Single replacements in a nanobody designed against holo-[acyl-carrier-protein] synthase

Target, holo-[acyl-carrier-protein] synthase: MKQYLGVDIIEISRIEKAIDRWGDAFLDRIFTPAEKEKYRNRPESLAARFAAKEAAVKALGCNEIIYRDIEIVADAGKRPEISLTGRAEVFARDLGIANLAVSLSHSRDYAVAVVSGFS

Starting nanobody (both chains are numbered sequentially): EVQLVESGGGLVQPGGSLTLSCAASGSSFIIDIMAWYRQAPGKKRELVAGITSDGRTFYADSVKGRFTISRDNAKNSVYLQMNSLRAEDTAVYYCAVQTAGRVLEAHWGQGTLVTVSS

Co-folded model of the target and the binder:
């Protein structure tokens, strides 16, 4: 049994600056339509999800994964979950990883995410 | 490192036209977004127009219908065709790019002055 782990921390202001600079072009590159619709006015939530995508890339160890193939889904009252598509899904399957677990947190200035999986 | 060279600025009368150009050079980079910003004296720098590598464009409301952005991916160049220019378009115009490897960063040119005056 092998454990895969990734962590990422980011200043929320870096997400805010990127949005201010590029608008929808940045959001559409990084976030799924569902994530954008739900969180576009919540920079702390976007930052945490960006950190989660970075953490997932680190956990999977693949530098060809695009951000939109890693979606963080959070239904009301439930823990956030990772949904993988495209190359991210293929890489996880090839490693024998059935699920990636994720946890998110933020303070005033920073967002952090941890991603874990087992094969 | 990405290096950006803007050109095409100058003095033009209201109702006139100008074309701005920006060429990106340097080693080993892929550019996702190319954009133009402007800054008038005493004002905050603002987006004018941008274009993604796959050709999707976006514009500030104040320039829609008057300005057209285009890019030549083979030359790593972006162009801004400015028509029906107004006095309020007077500003220093800056080229900005986002590279694929540094999605949260921007690289900026030194700017080119556009003056719209009768």

All structures and effects on binding described here are computational predictions, not laboratory measurements.

1. The first replacement, A to Q at position 106 in the binder's CDR3, is predicted to give far looser binding than the starting design, which serves as the template until bettered. A106 rests against target R21 and W22, whereas the variant cannot be placed reliably on the target. The site may have little room beyond a methyl group, and alanine is kept.

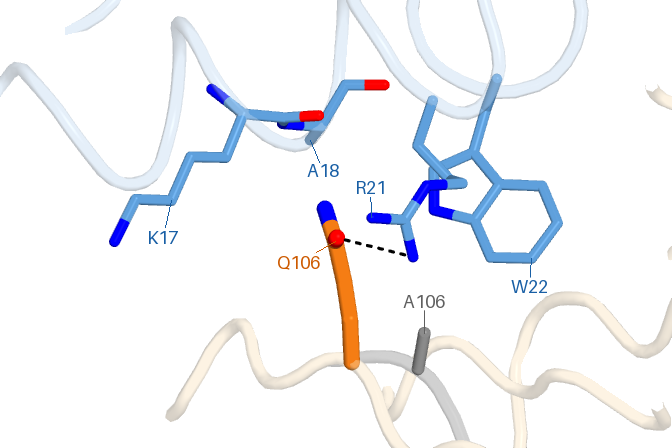
A to Q at position 106, with the old side chain gray, the new one orange, and target K17, A18, R21 and W22 blue. In every panel, a dashed line is a polar contact in that particular model; some don't hold up in repeat predictions, and the text doesn't count them.

2. The binder with A to K at position 106 is expected to underperform the template by a wide margin. Again no dependable bound arrangement emerges. Lysine could be repelled by target R21, but neutral glutamine also fares badly, so size is the simpler explanation.

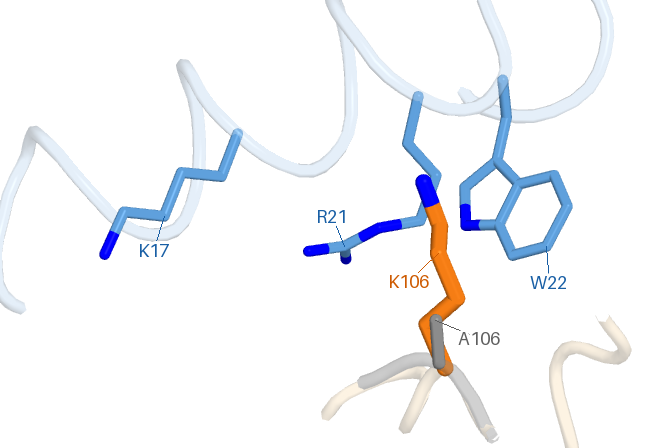
A to K at position 106, overlaid on the template's pose, with target K17, R21 and W22.

3. With I to F at position 33 in CDR1, predicted binding falls far below the template's. I33 contacts target W22 and A25, while the variant's placement is uncertain. A larger, rigid ring may not fit where the aliphatic side chain meets these helical residues.

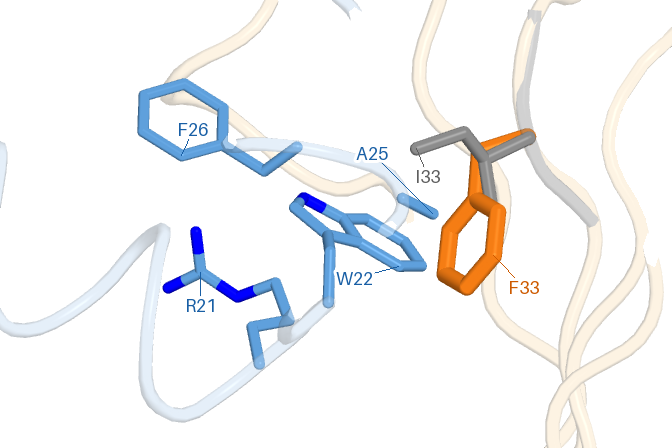
I to F at position 33, overlaid on the template's pose, with target R21, W22, A25 and F26.

4. The CDR3 replacement Q to V at position 98 is modelled as binding much more loosely than the template. Q98 lies against target W22, and the variant has no well-defined bound position. Short, β-branched valine plausibly cannot cover the indole ring as glutamine does.

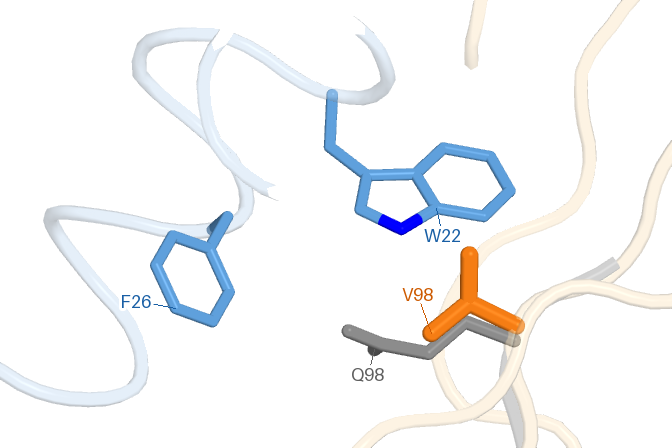
Q to V at position 98, overlaid on the template's pose, with target W22 and F26.

5. The binder with E to D at position 105 in CDR3 is predicted to roughly match the template. E105 only grazes target R14, R21 and W22, whereas D105 forms a salt bridge with R14. The new ion pair brings no evident benefit, and glutamate stays.

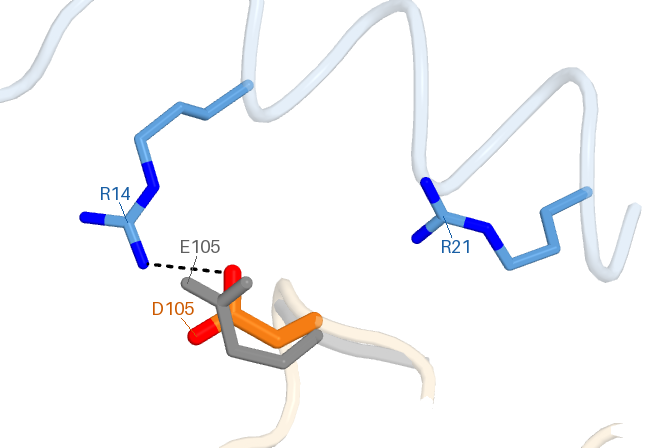
E to D at position 105, with target R14 and R21.

6. With D to Y at position 32 in CDR1, the binder is predicted to outbind the template. D32 both packs against target R29 and forms a salt bridge with it, while Y32 keeps only the packing. An aromatic face can suit arginine and costs less to desolvate than a carboxylate, which may outweigh the lost charge pair. This variant becomes the template.

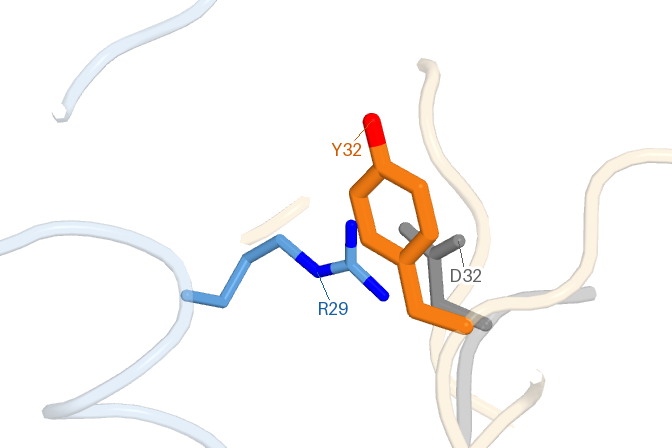
D to Y at position 32, with target R29.

7. In CDR2, D to E at position 54 gives tighter computed binding than the template. D54 has no persistent partner on the target, but E54 forms a salt bridge with R29. The extra methylene probably brings the carboxylate within reach. The template now carries both Y32 and E54.

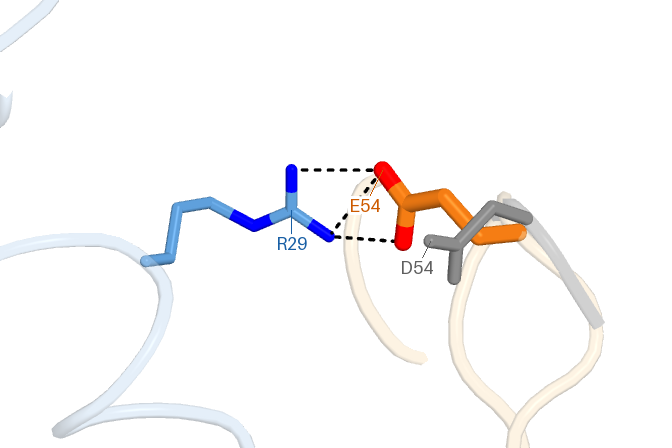
D to E at position 54, with target R29.

8. The binder with Q to M at position 98 is expected to perform about as well as the template. M98 preserves the contact with target W22 and adds one with F26. Methionine resembles glutamine in length and flexibility, suggesting that shape matters more than polarity here. The replacement is not carried forward.

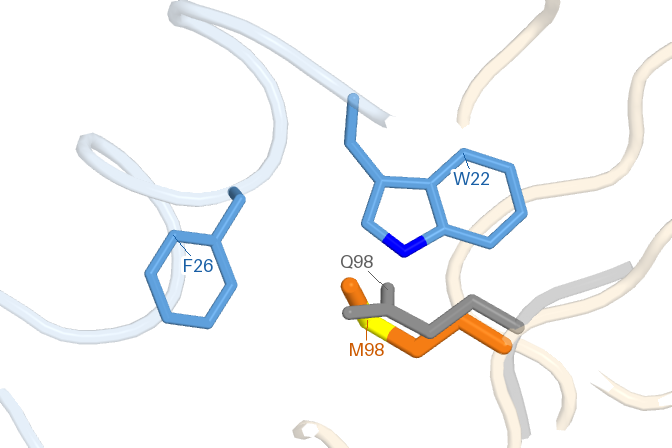
Q to M at position 98, with target W22 and F26.

9. With V to I at position 97 in CDR3, the binder appears to match the template in predicted affinity. Either residue only brushes target W22, so the added carbon seems to have little to act on. Valine is retained.

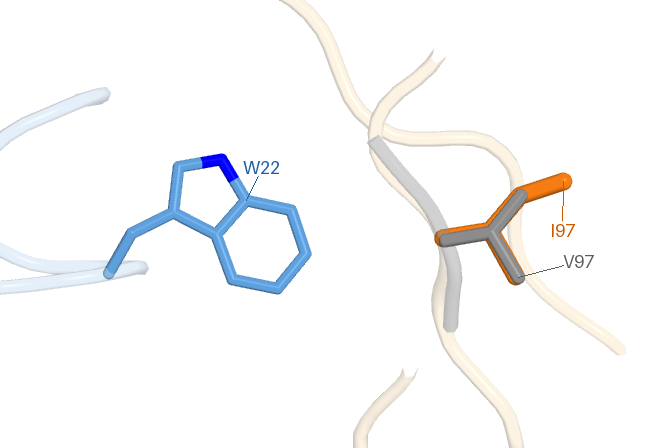
V to I at position 97, with target W22.

10. This round's replacement, Y to I at position 32, is predicted to loosen binding relative to the template. Y32 contacts target R29, and I32 additionally reaches F26 and I30. Binder I33 also gains target F26, and binder A35 and Y37 gain target W22. However, binder V103 loses its packing against target I30, F50 and Y67, a loss that may exceed those gains.

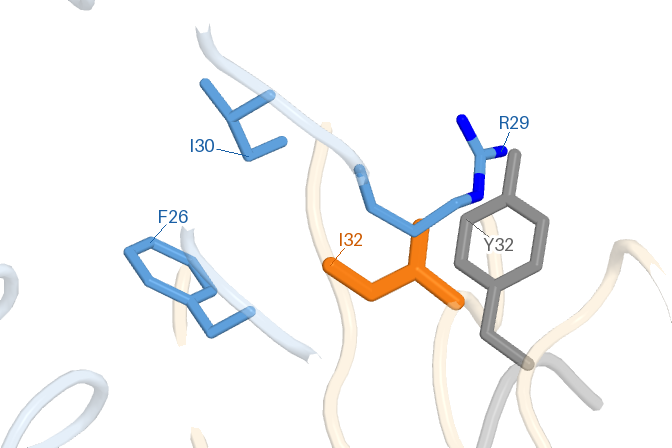
Y to I at position 32, with target F26, R29 and I30.

11. The binder with L to D at position 104 in CDR3 greatly underperforms the template in the prediction. L104 nestles among target I10, R14, I15, F26 and F50. D104 keeps the backbone hydrogen bond to target R21 and forms a salt bridge with R14, but packs only against R14 and K17. Binder E54 loses its bridge to target R29, and binder V103 leaves target I30 and Y67. New contacts from binder I33, A35 and F58 apparently cannot offset the loss of a hydrophobic anchor.

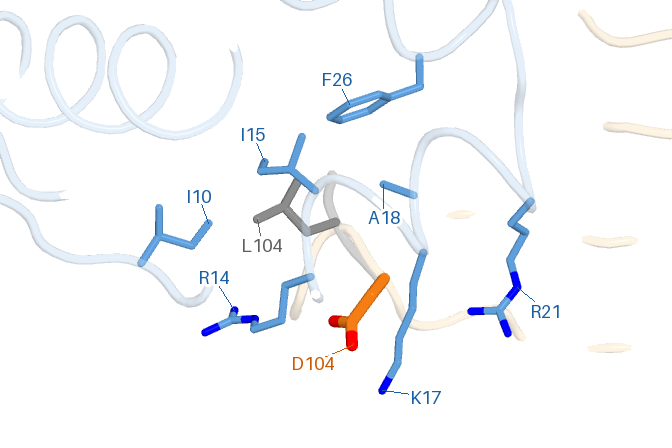
L to D at position 104, with target I10, R14, I15, K17, R21 and F26.

12. With Y to Q at position 32 in place, the binder is expected to underperform the template. Q32 still lies against target R29, and binder A35 and R56 gain packing with target W22 and D28, respectively. Since aspartate, isoleucine and glutamine all touch R29 yet trail tyrosine, the aromatic side chain probably provides the advantage.

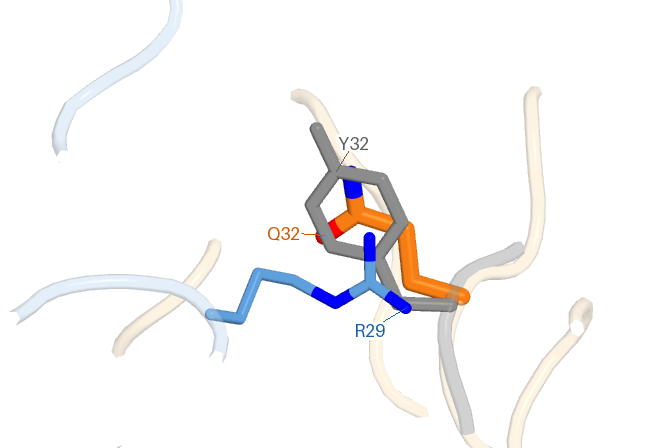
Y to Q at position 32, with target R29.

13. In CDR3, A to V at position 96 leaves predicted binding essentially indistinguishable from the template's. A96 makes only glancing contact with target W22 in this template, whereas V96 packs against it. Meanwhile, binder A106 loses W22, and binder L104 loses its backbone hydrogen bond to target R21. These changes may cancel, and alanine stays.

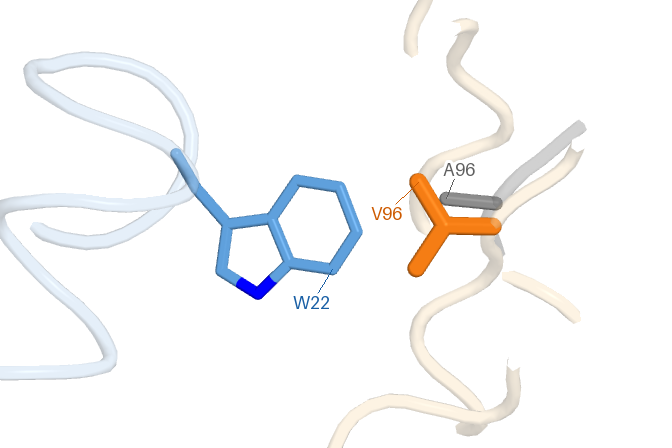
A to V at position 96, with target W22.

14. The binder with V to P at position 103 in CDR3 is computed to bind less well than the template. P103 retains target F50 and Y67 but gives up I30. Target R29 gains a hydrogen bond from binder Q98 and loses its salt bridge with binder E54. Proline's constrained backbone may disturb the fit of the loop.

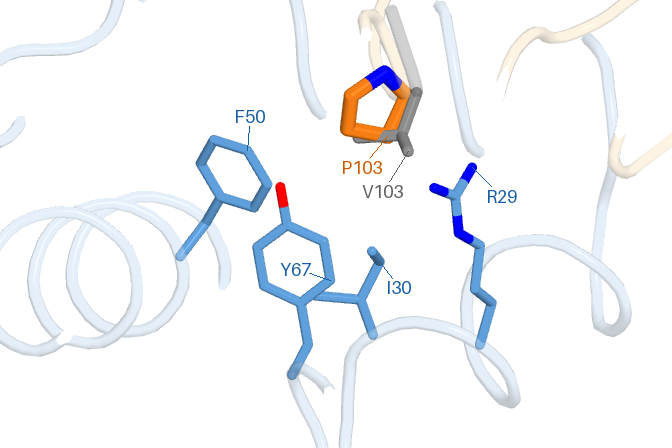
V to P at position 103, with target R29, I30, F50 and Y67.

15. With R to S at position 102 in CDR3, the binder falls short of the template in predicted affinity. Neither residue touches the target consistently, so the contacts do not explain this result.

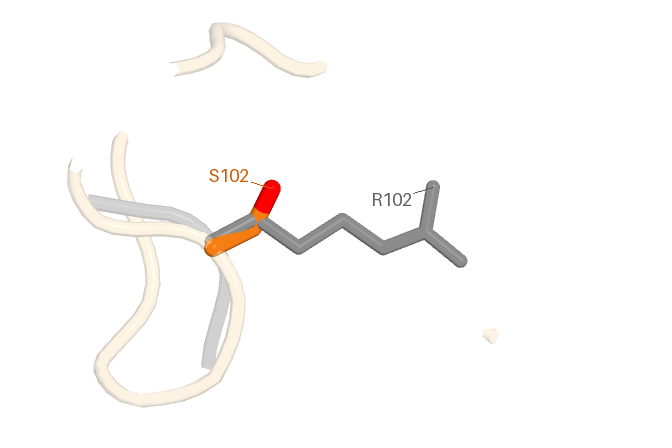
R to S at position 102, with no target residue near enough to draw.

16. The CDR2 replacement T to D at position 52 gives far looser modelled binding than the template. T52 skims target A25 and R29, while D52 makes no lasting contact. So small a change in contacts hardly accounts for the drop, although an added negative charge close to binder E54 could be unfavorable.

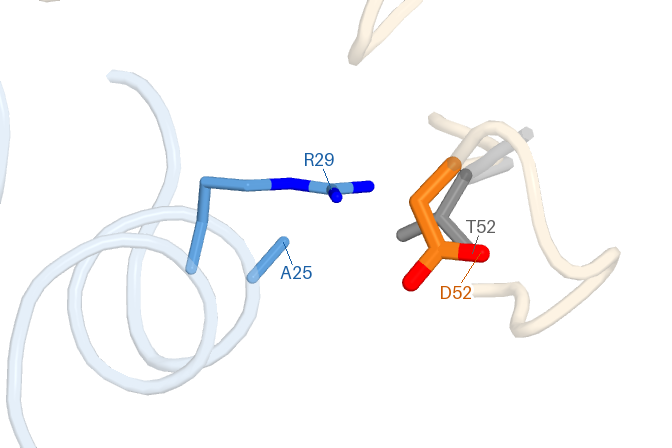
T to D at position 52, with target A25 and R29.

17. The binder with Q to W at position 98 is predicted to underperform the template severely. W98 extends from target W22 to F26, R29 and I30, while binder V103 loses I30. The bulky indole may crowd the interface. Together with rounds 4 and 8, this suggests that the position needs a slender side chain of intermediate length.

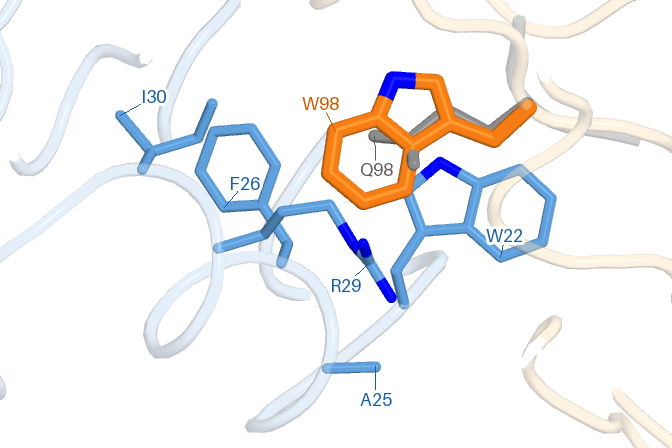
Q to W at position 98, with target W22, A25, F26, R29 and I30.

18. With L to V at position 104 in place, the binder is expected to fall far behind the template. Leucine occupies the patch formed by target I10, R14, I15, F26 and F50, but the valine variant yields no trustworthy complex. Hydrophobicity alone therefore seems insufficient without leucine's reach and shape.

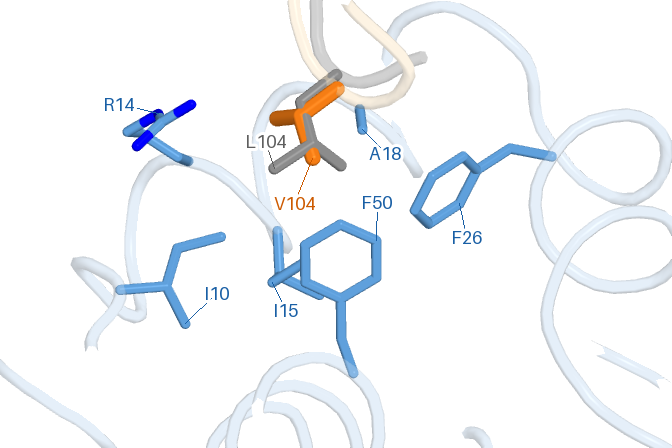
L to V at position 104, with target I10, R14, I15, A18, F26 and F50.

The best design combines D to Y at position 32 with D to E at position 54 and is predicted to bind far better than the starting nanobody, through a confidently modelled interface.

Final sequence: EVQLVESGGGLVQPGGSLTLSCAASGSSFIIYIMAWYRQAPGKKRELVAGITSEGRTFYADSVKGRFTISRDNAKNSVYLQMNSLRAEDTAVYYCAVQTAGRVLEAHWGQGTLVTVSS

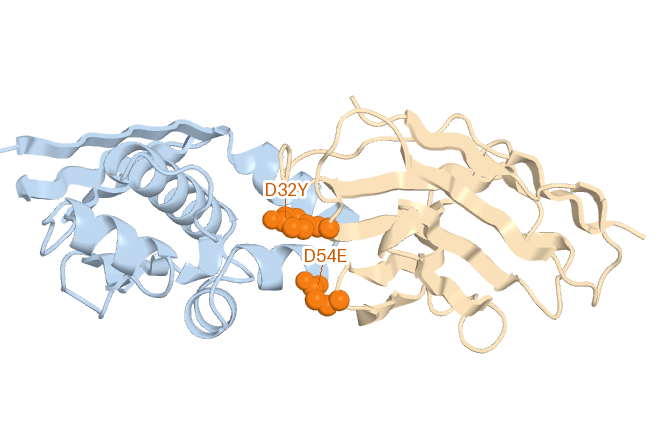
The final complex, with the target pale blue, the binder pale orange, and side chains that differ from the start as orange spheres.

On this largely helical site, the predictions favor a hydrophobic CDR3 anchor: leucine at binder position 104 against target I10, I15, F26 and F50, and valine at 103 against target I30, F50 and Y67. Around target W22, they favor closely fitted binder side chains, with alanine at 106, isoleucine at 33, and glutamine or methionine at 98. Target R29 is best served by tyrosine at binder position 32 and a glutamate reaching in from 54.

Either acidic residue at binder position 105 can pair with target R14. Binder Y37, R56 and F58 contact target R21, D28 and A25, respectively, although no round tests their importance.

The predictions disfavor long side chains at binder position 106, aromatic bulk at 33 or 98, shortening at 98 or 104, aspartate at 52 or 104, proline at 103, and serine at 102. Extra contacts alone do not improve predicted binding, particularly when they come at the expense of the packing made by binder V103 and L104.